Student: What is the target, and where does the binder sit?

Tutor: It is the protein component of ribonuclease P from Candidatus Magasanikbacteria. The site spans a helix and neighbouring strands, where lysines and arginines lie among hydrophobic residues.

Student: Here is the target sequence: MLAREYRISADKDIKRILKLGKRQSVPECSVYMMPNSVGHTRVCVVVASGVSKRAIVRNRLKRQAREVLRAAIFDGRLNRALDVVVMIRAASATITDEQRVGFYKKLFERCHILSS

And here is the starting minibinder, 73 residues long: DIFMRGMNPAQRRLYIPFLRFMVRAWDAYFRREARLKRQGASDAELQRLFNRHFRFVERAWDAYYRVDARLAQ

In silico complex, binder last:
Amino acid sequence: MLAREYRISADKDIKRILKLGKRQSVPECSVYMMPNSVGHTRVCVVVASGVSKRAIVRNRLKRQAREVLRAAIFDGRLNRALDVVVMIRAASATITDEQRVGFYKKLFERCHILSS
Amino acid sequence: DIFMRGMNPAQRRLYIPFLRFMVRAWDAYFRREARLKRQGASDAELQRLFNRHFRFVERAWDAYYRVDARLAQ
Repeated sequence: MLAREYRISADKDIKRILKLGKRQSVPECSVYMMPNSVGHTRVCVVVASGVSKRAIVRNRLKRQAREVLRAAIFDGRLNRALDVVVMIRAASATITDEQRVGFYKKLFERCHILSS
Repeated sequence: DIFMRGMNPAQRRLYIPFLRFMVRAWDAYFRREARLKRQGASDAELQRLFNRHFRFVERAWDAYYRVDARLAQ
């Protein structure tokens, strides 16, 4: 469960991050990020409609990414003031849940949104 | 800029114009979105416009990273 202060919900804000942010990716997901003025990391997870027509699948993929981010926040590892949008790509639907979580962690570490 | 950390000069020469190109592509999308909204487009139509645009954005970034990786060698 991700507290509201750590979420980006406004469509305008999400699209601004997608426009101006730096992208990092693995085949399974991409991350767009930019500095913010709110003093702590805020996140949004998006699943492209082309990943699956099934809402159950899309919601499961979103939940998995949010769980990794939520754990990092509670562990104090999200200590940068970044707005971050995670885009779930189609390749994420064809791998195991264990592989997918590992890819998220590696990607987030590469983007410096997780402190080591 | 923290995002340019570790780039050599060739990588920076690729990155900065690429970002400007992406900003222009996003601005074109926003103009099309605004036009469709004024015309009363449905949420589904607006979503299809965004999906097409964002597929292009993702492909453009993938292409950028292929070239960037070659420049990093």

How are swaps in the binder judged?

Tutor: Each design is compared with the template, the best design so far. All structures and binding outcomes here are computed predictions, not measurements.

Student: How does Y15S affect the thermodynamic favourability of binding?

Tutor: It is predicted to drop sharply. Y15, in the binder's first helix, rests against target K22, and with serine no reliable binding pose emerges. Serine is probably too short to cover the lysine's hydrocarbon stem.

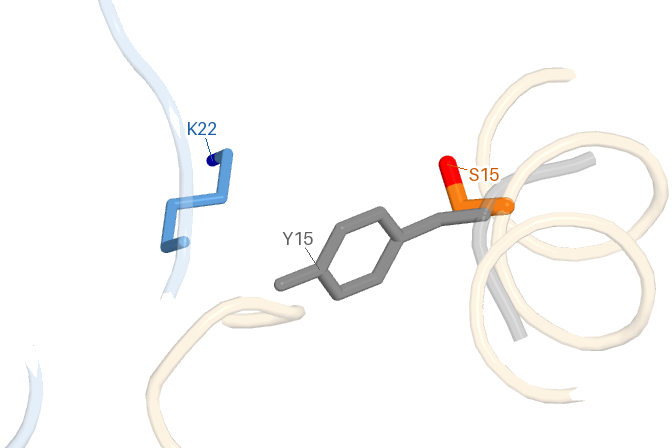
Y15S beside target K22, with the old side chain gray, the new one orange and target residues blue. Throughout, dashed lines are the polar contacts of just the one model drawn; the text counts only contacts that most of the models share.

Student: Would you expect F3E to destabilise the complex?

Tutor: Yes, severe destabilisation is predicted. F3, in a binder loop, nestles against target K22, M33, M34 and P35. The glutamate design cannot be placed with confidence, plausibly because a charge suits this largely nonpolar patch poorly.

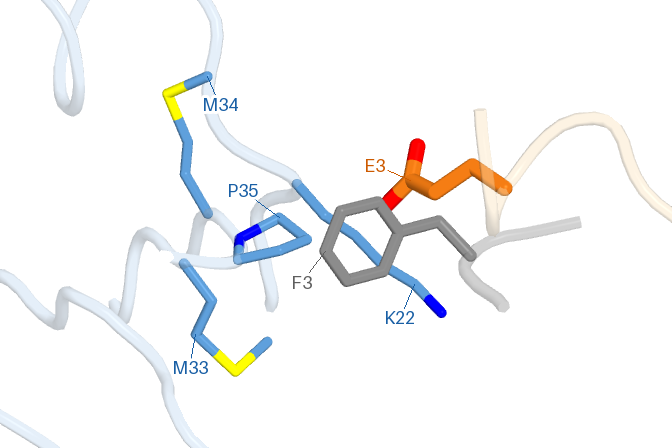
F3E with target K22, M33, M34 and P35.

Student: If we make Y65F, do we lose affinity?

Tutor: Yes, predicted affinity falls steeply. Y65, in the binder's second helix, lies against target R23 and hydrogen-bonds to its backbone. Phenylalanine lacks only the hydroxyl, yet the pose becomes uncertain, suggesting that a polar link matters here.

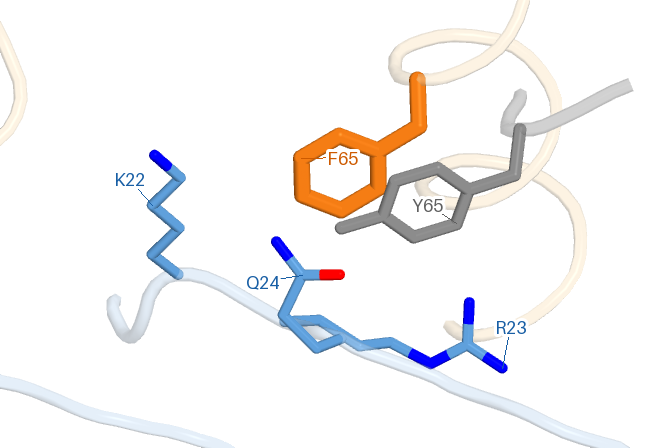
Y65F with target K22, R23 and Q24.

Student: Should E58D go into the affinity-maturation round?

Tutor: No, it is expected to undermine binding. E58, in the binder's second helix, forms salt bridges with target R23 and R89, hydrogen-bonds to target S30 and Y32, and leans on that tyrosine. Aspartate keeps only the bridges, presumably for lack of reach. Other contacts shift too, including loss of the bridge from binder E33 to target K15.

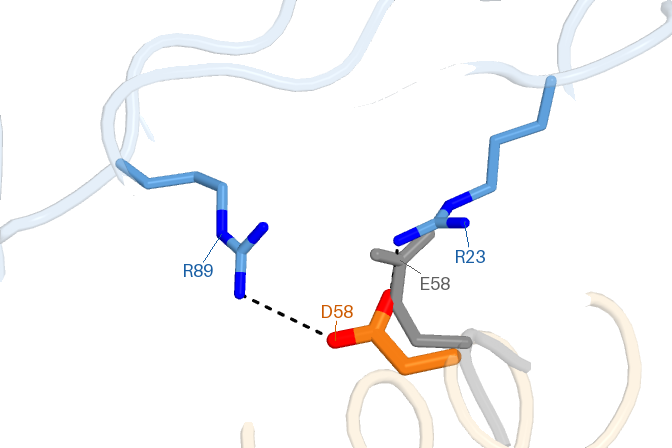
E58D with target R23 and R89.

Student: Give a verdict on F30M: tighter, looser, or the same binding?

Tutor: Much looser, by prediction. F30, in the binder's first helix, presses against target K15, while methionine yields no dependable pose. A flexible chain may be a poor substitute for a flat, nonpolar ring along that lysine.

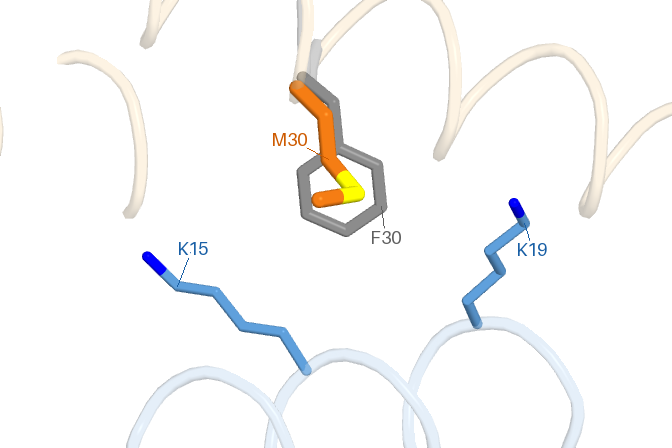
F30M with target K15 and K19.

Student: Does L19S reduce how well the binder holds onto the target?

Tutor: No, the modelled hold becomes firmer, and this design becomes the template. Neither leucine nor serine at this first-helix position touches the target consistently. Elsewhere, binder F3 gains target G21 but loses M33 and P35, binder E58 gains a backbone hydrogen bond to target R23, and binder V23 leaves target K19. These shifts do not clearly explain the gain.

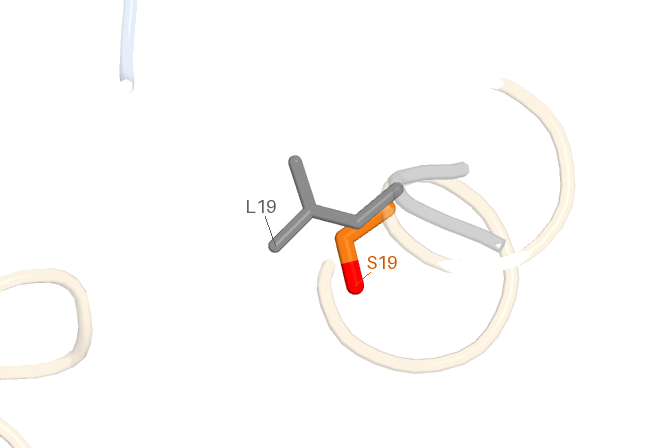
L19S, with no target residue close enough to be drawn.

Student: What does W26F do to the favourability of binding?

Tutor: The computed favourability goes far down. In the starting complex, W26 in the binder's first helix contacts target L18 and K19 and hydrogen-bonds to that leucine's backbone. Phenylalanine gives no trustworthy pose. It is smaller and lacks the indole NH, and either difference could matter.

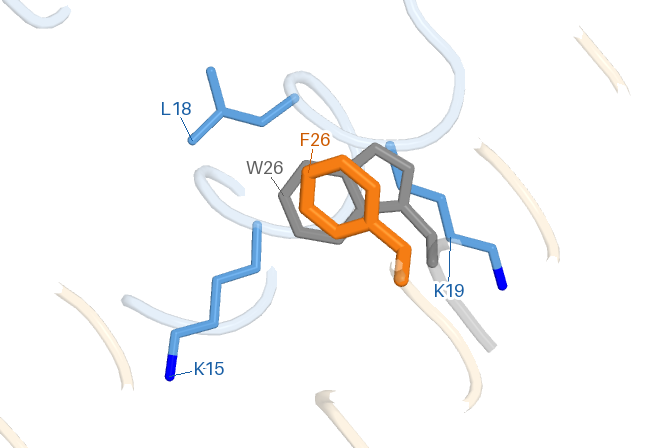
W26F with target K15, L18 and K19.

Student: Would E58T destabilise the complex?

Tutor: Yes, the prediction is a far less stable complex. In the template, binder E58 still links target R23, R89, S30 and Y32. Threonine leaves the pose unresolved, probably because it has neither the charge nor the length for that network.

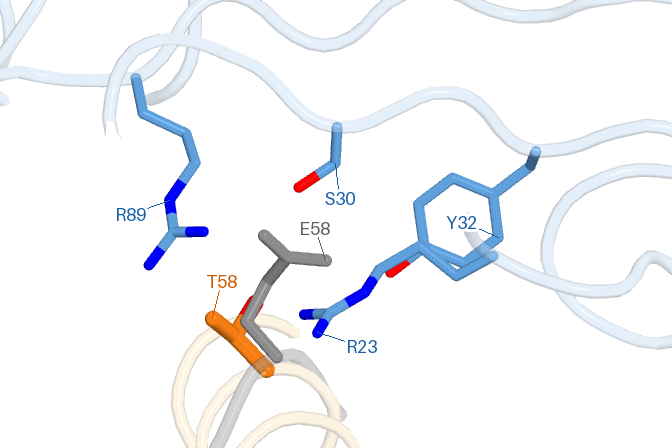
E58T with target R23, S30, Y32 and R89.

Student: Do we lose affinity with F3W?

Tutor: Yes, predicted affinity falls. Binder F3 here touches target G21, K22 and M34, with a backbone hydrogen bond to that lysine. Tryptophan adds target M33 and P35 but gives up the glycine contact and the hydrogen bond, while binder I2 leaves target P35. The larger ring may reseat the loop unfavourably in this template.

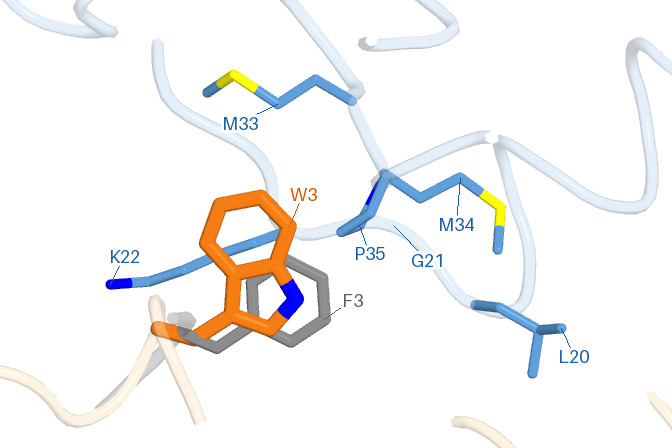
F3W with target G21, K22, M33, M34 and P35.

Student: Does F30H belong in the affinity-maturation round?

Tutor: No, it is predicted to undermine binding badly. Where binder F30 lies against target K15, histidine gives no convincing pose. It is flat but smaller and more polar, so, taken with methionine, it suggests a need for both ring shape and hydrophobicity.

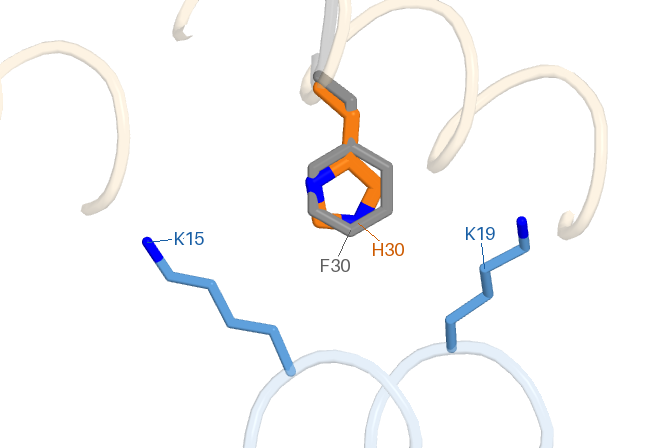
F30H with target K15 and K19.

Student: What is the verdict on E58Q: tighter, looser, or the same?

Tutor: Far looser in the prediction, with no settled pose. Glutamine has glutamate's length and can hydrogen-bond, but cannot form salt bridges with target R23 and R89. Alongside aspartate and threonine, this implies that charge and reach both count.

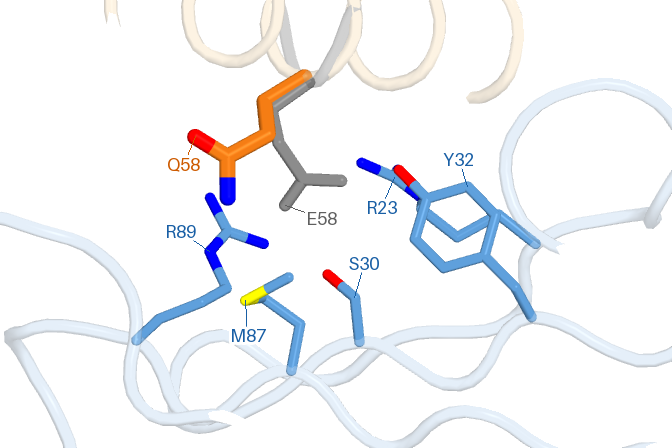
E58Q with target R23, S30, Y32, M87 and R89.

Student: Does F54H weaken the binder's hold?

Tutor: Yes, the modelled hold is greatly reduced. F54, in the binder's second helix, sits among target L18, Y32 and M87. Histidine keeps the methionine contact and hydrogen-bonds to the tyrosine but loses the leucine. Among other shifts, binder Y29 loses its hydrogen bond to target K15. The new polar bond apparently cannot replace the hydrophobic packing.

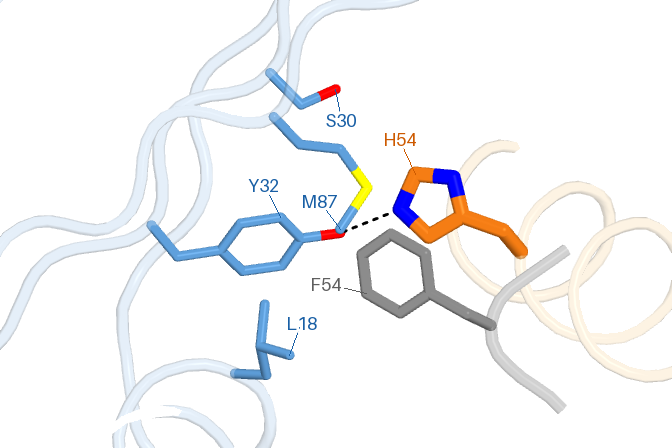
F54H with target L18, S30, Y32 and M87.

Student: How is the favourability of binding affected by Y65D?

Tutor: It is predicted to rise greatly, and the template now carries L19S+Y65D. Tyrosine's packing and hydrogen bond with target R23 give way to a salt bridge with that arginine. Binder F3 also regains target M33 and P35, and binder V23 regains target K19, though backbone hydrogen bonds from binder F3 and E58 disappear. The position seems to need a polar partner for the arginine: phenylalanine offers none, tyrosine a hydroxyl, and aspartate a full charge.

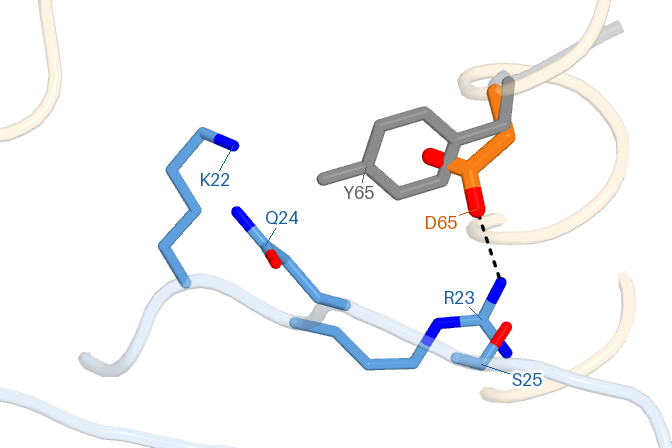
Y65D with target K22, R23, Q24 and S25.

Student: Would you expect F18H to destabilise the complex?

Tutor: No, predicted stability stays about the same, so the template stands. Neither residue at this first-helix position makes lasting contact with the target, which may explain the tolerance.

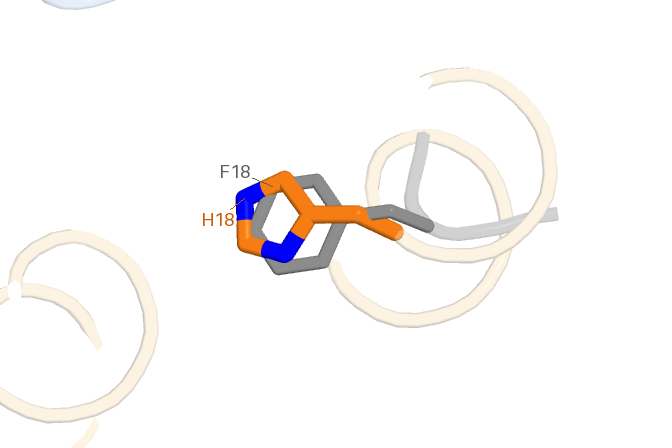
F18H, with no target residue close enough to be drawn.

Student: If we make A60S, do we lose affinity?

Tutor: No, computed affinity is roughly kept, and the swap is not carried forward. Neither alanine nor serine at this second-helix position steadily engages the target, so the added hydroxyl probably has little to contribute.

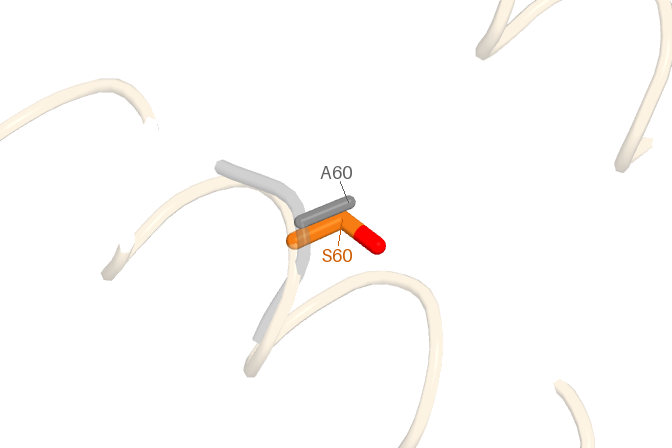
A60S, with no target residue near enough to show.

Student: Should F3W go into affinity maturation on the current template?

Tutor: It is optional, since predicted binding is about unchanged, and the template keeps phenylalanine. Tryptophan retains target K22 and M33 but loses G21, M34 and P35, and binder V23 leaves target K19. The same swap is unfavourable without Y65D, so its cost seems to depend on the background. The contacts alone do not explain why.

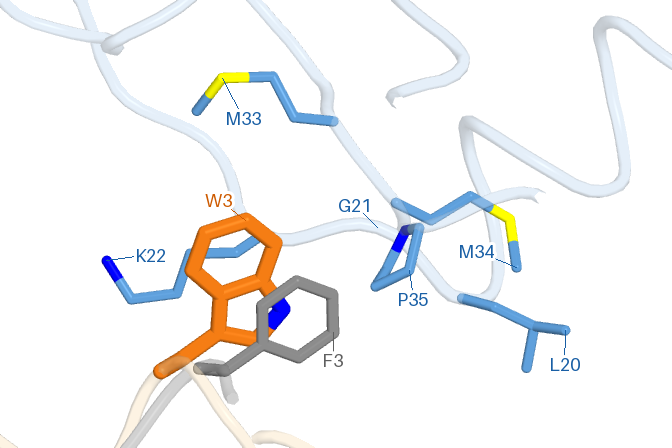
F3W in the L19S+Y65D template, with target G21, K22, M33, M34 and P35.

Student: And N51Q: tighter, looser, or the same?

Tutor: About the same, by prediction, so the template stays. N51, in the binder's second helix, hydrogen-bonds to target S49, whereas the longer glutamine simply rests against it. That hydrogen bond appears dispensable.

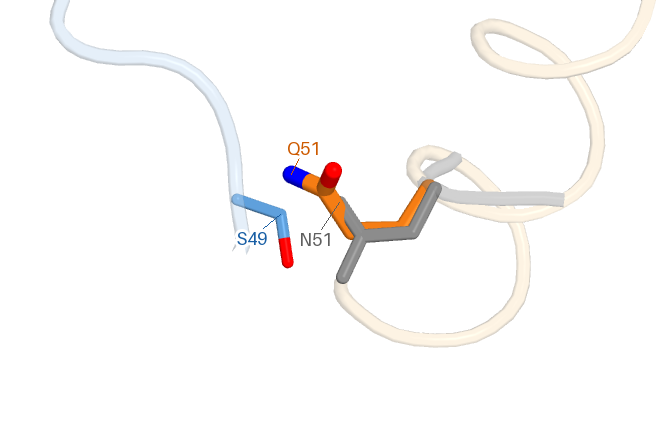
N51Q with target S49.

Student: Which design is best overall?

Tutor: L19S+Y65D, which has a confidently modelled interface and is predicted to bind far better than the start. Its sequence is: DIFMRGMNPAQRRLYIPFSRFMVRAWDAYFRREARLKRQGASDAELQRLFNRHFRFVERAWDAYDRVDARLAQ

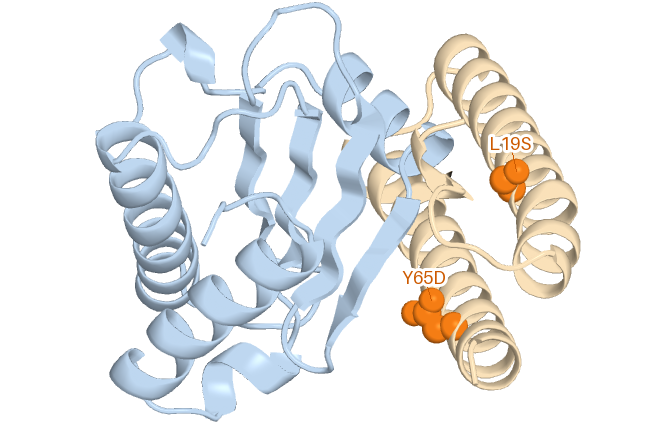
The whole final complex, with the target pale blue, the binder pale orange and the L19S+Y65D side chains as orange spheres.

Student: So what does this target want from a binder?

Tutor: The predictions favour acidic side chains facing its arginines. Binder position 58 does best with glutamate, which bridges target R23 and R89 while reaching target S30 and Y32. Aspartate is preferred at binder position 65, where it joins binder D62 in pairing with target R23.

They also favour aromatic rings on the lysine stems and hydrophobic patches: binder F3 on the patch around target M33, binder Y15 on target K22, binder W26 on target L18 and K19, binder F30 on target K15, and binder F54 among target L18, Y32 and M87. Away from direct contact, serine is preferred to leucine at binder position 19, for unclear reasons. Binder positions 18, 60 and 51 tolerate the swaps tried.

They argue against shortening or neutralising binder E58, leaving position 65 without a polar group, or replacing the rings at 3, 15, 26, 30 and 54 with smaller, more flexible or more polar side chains.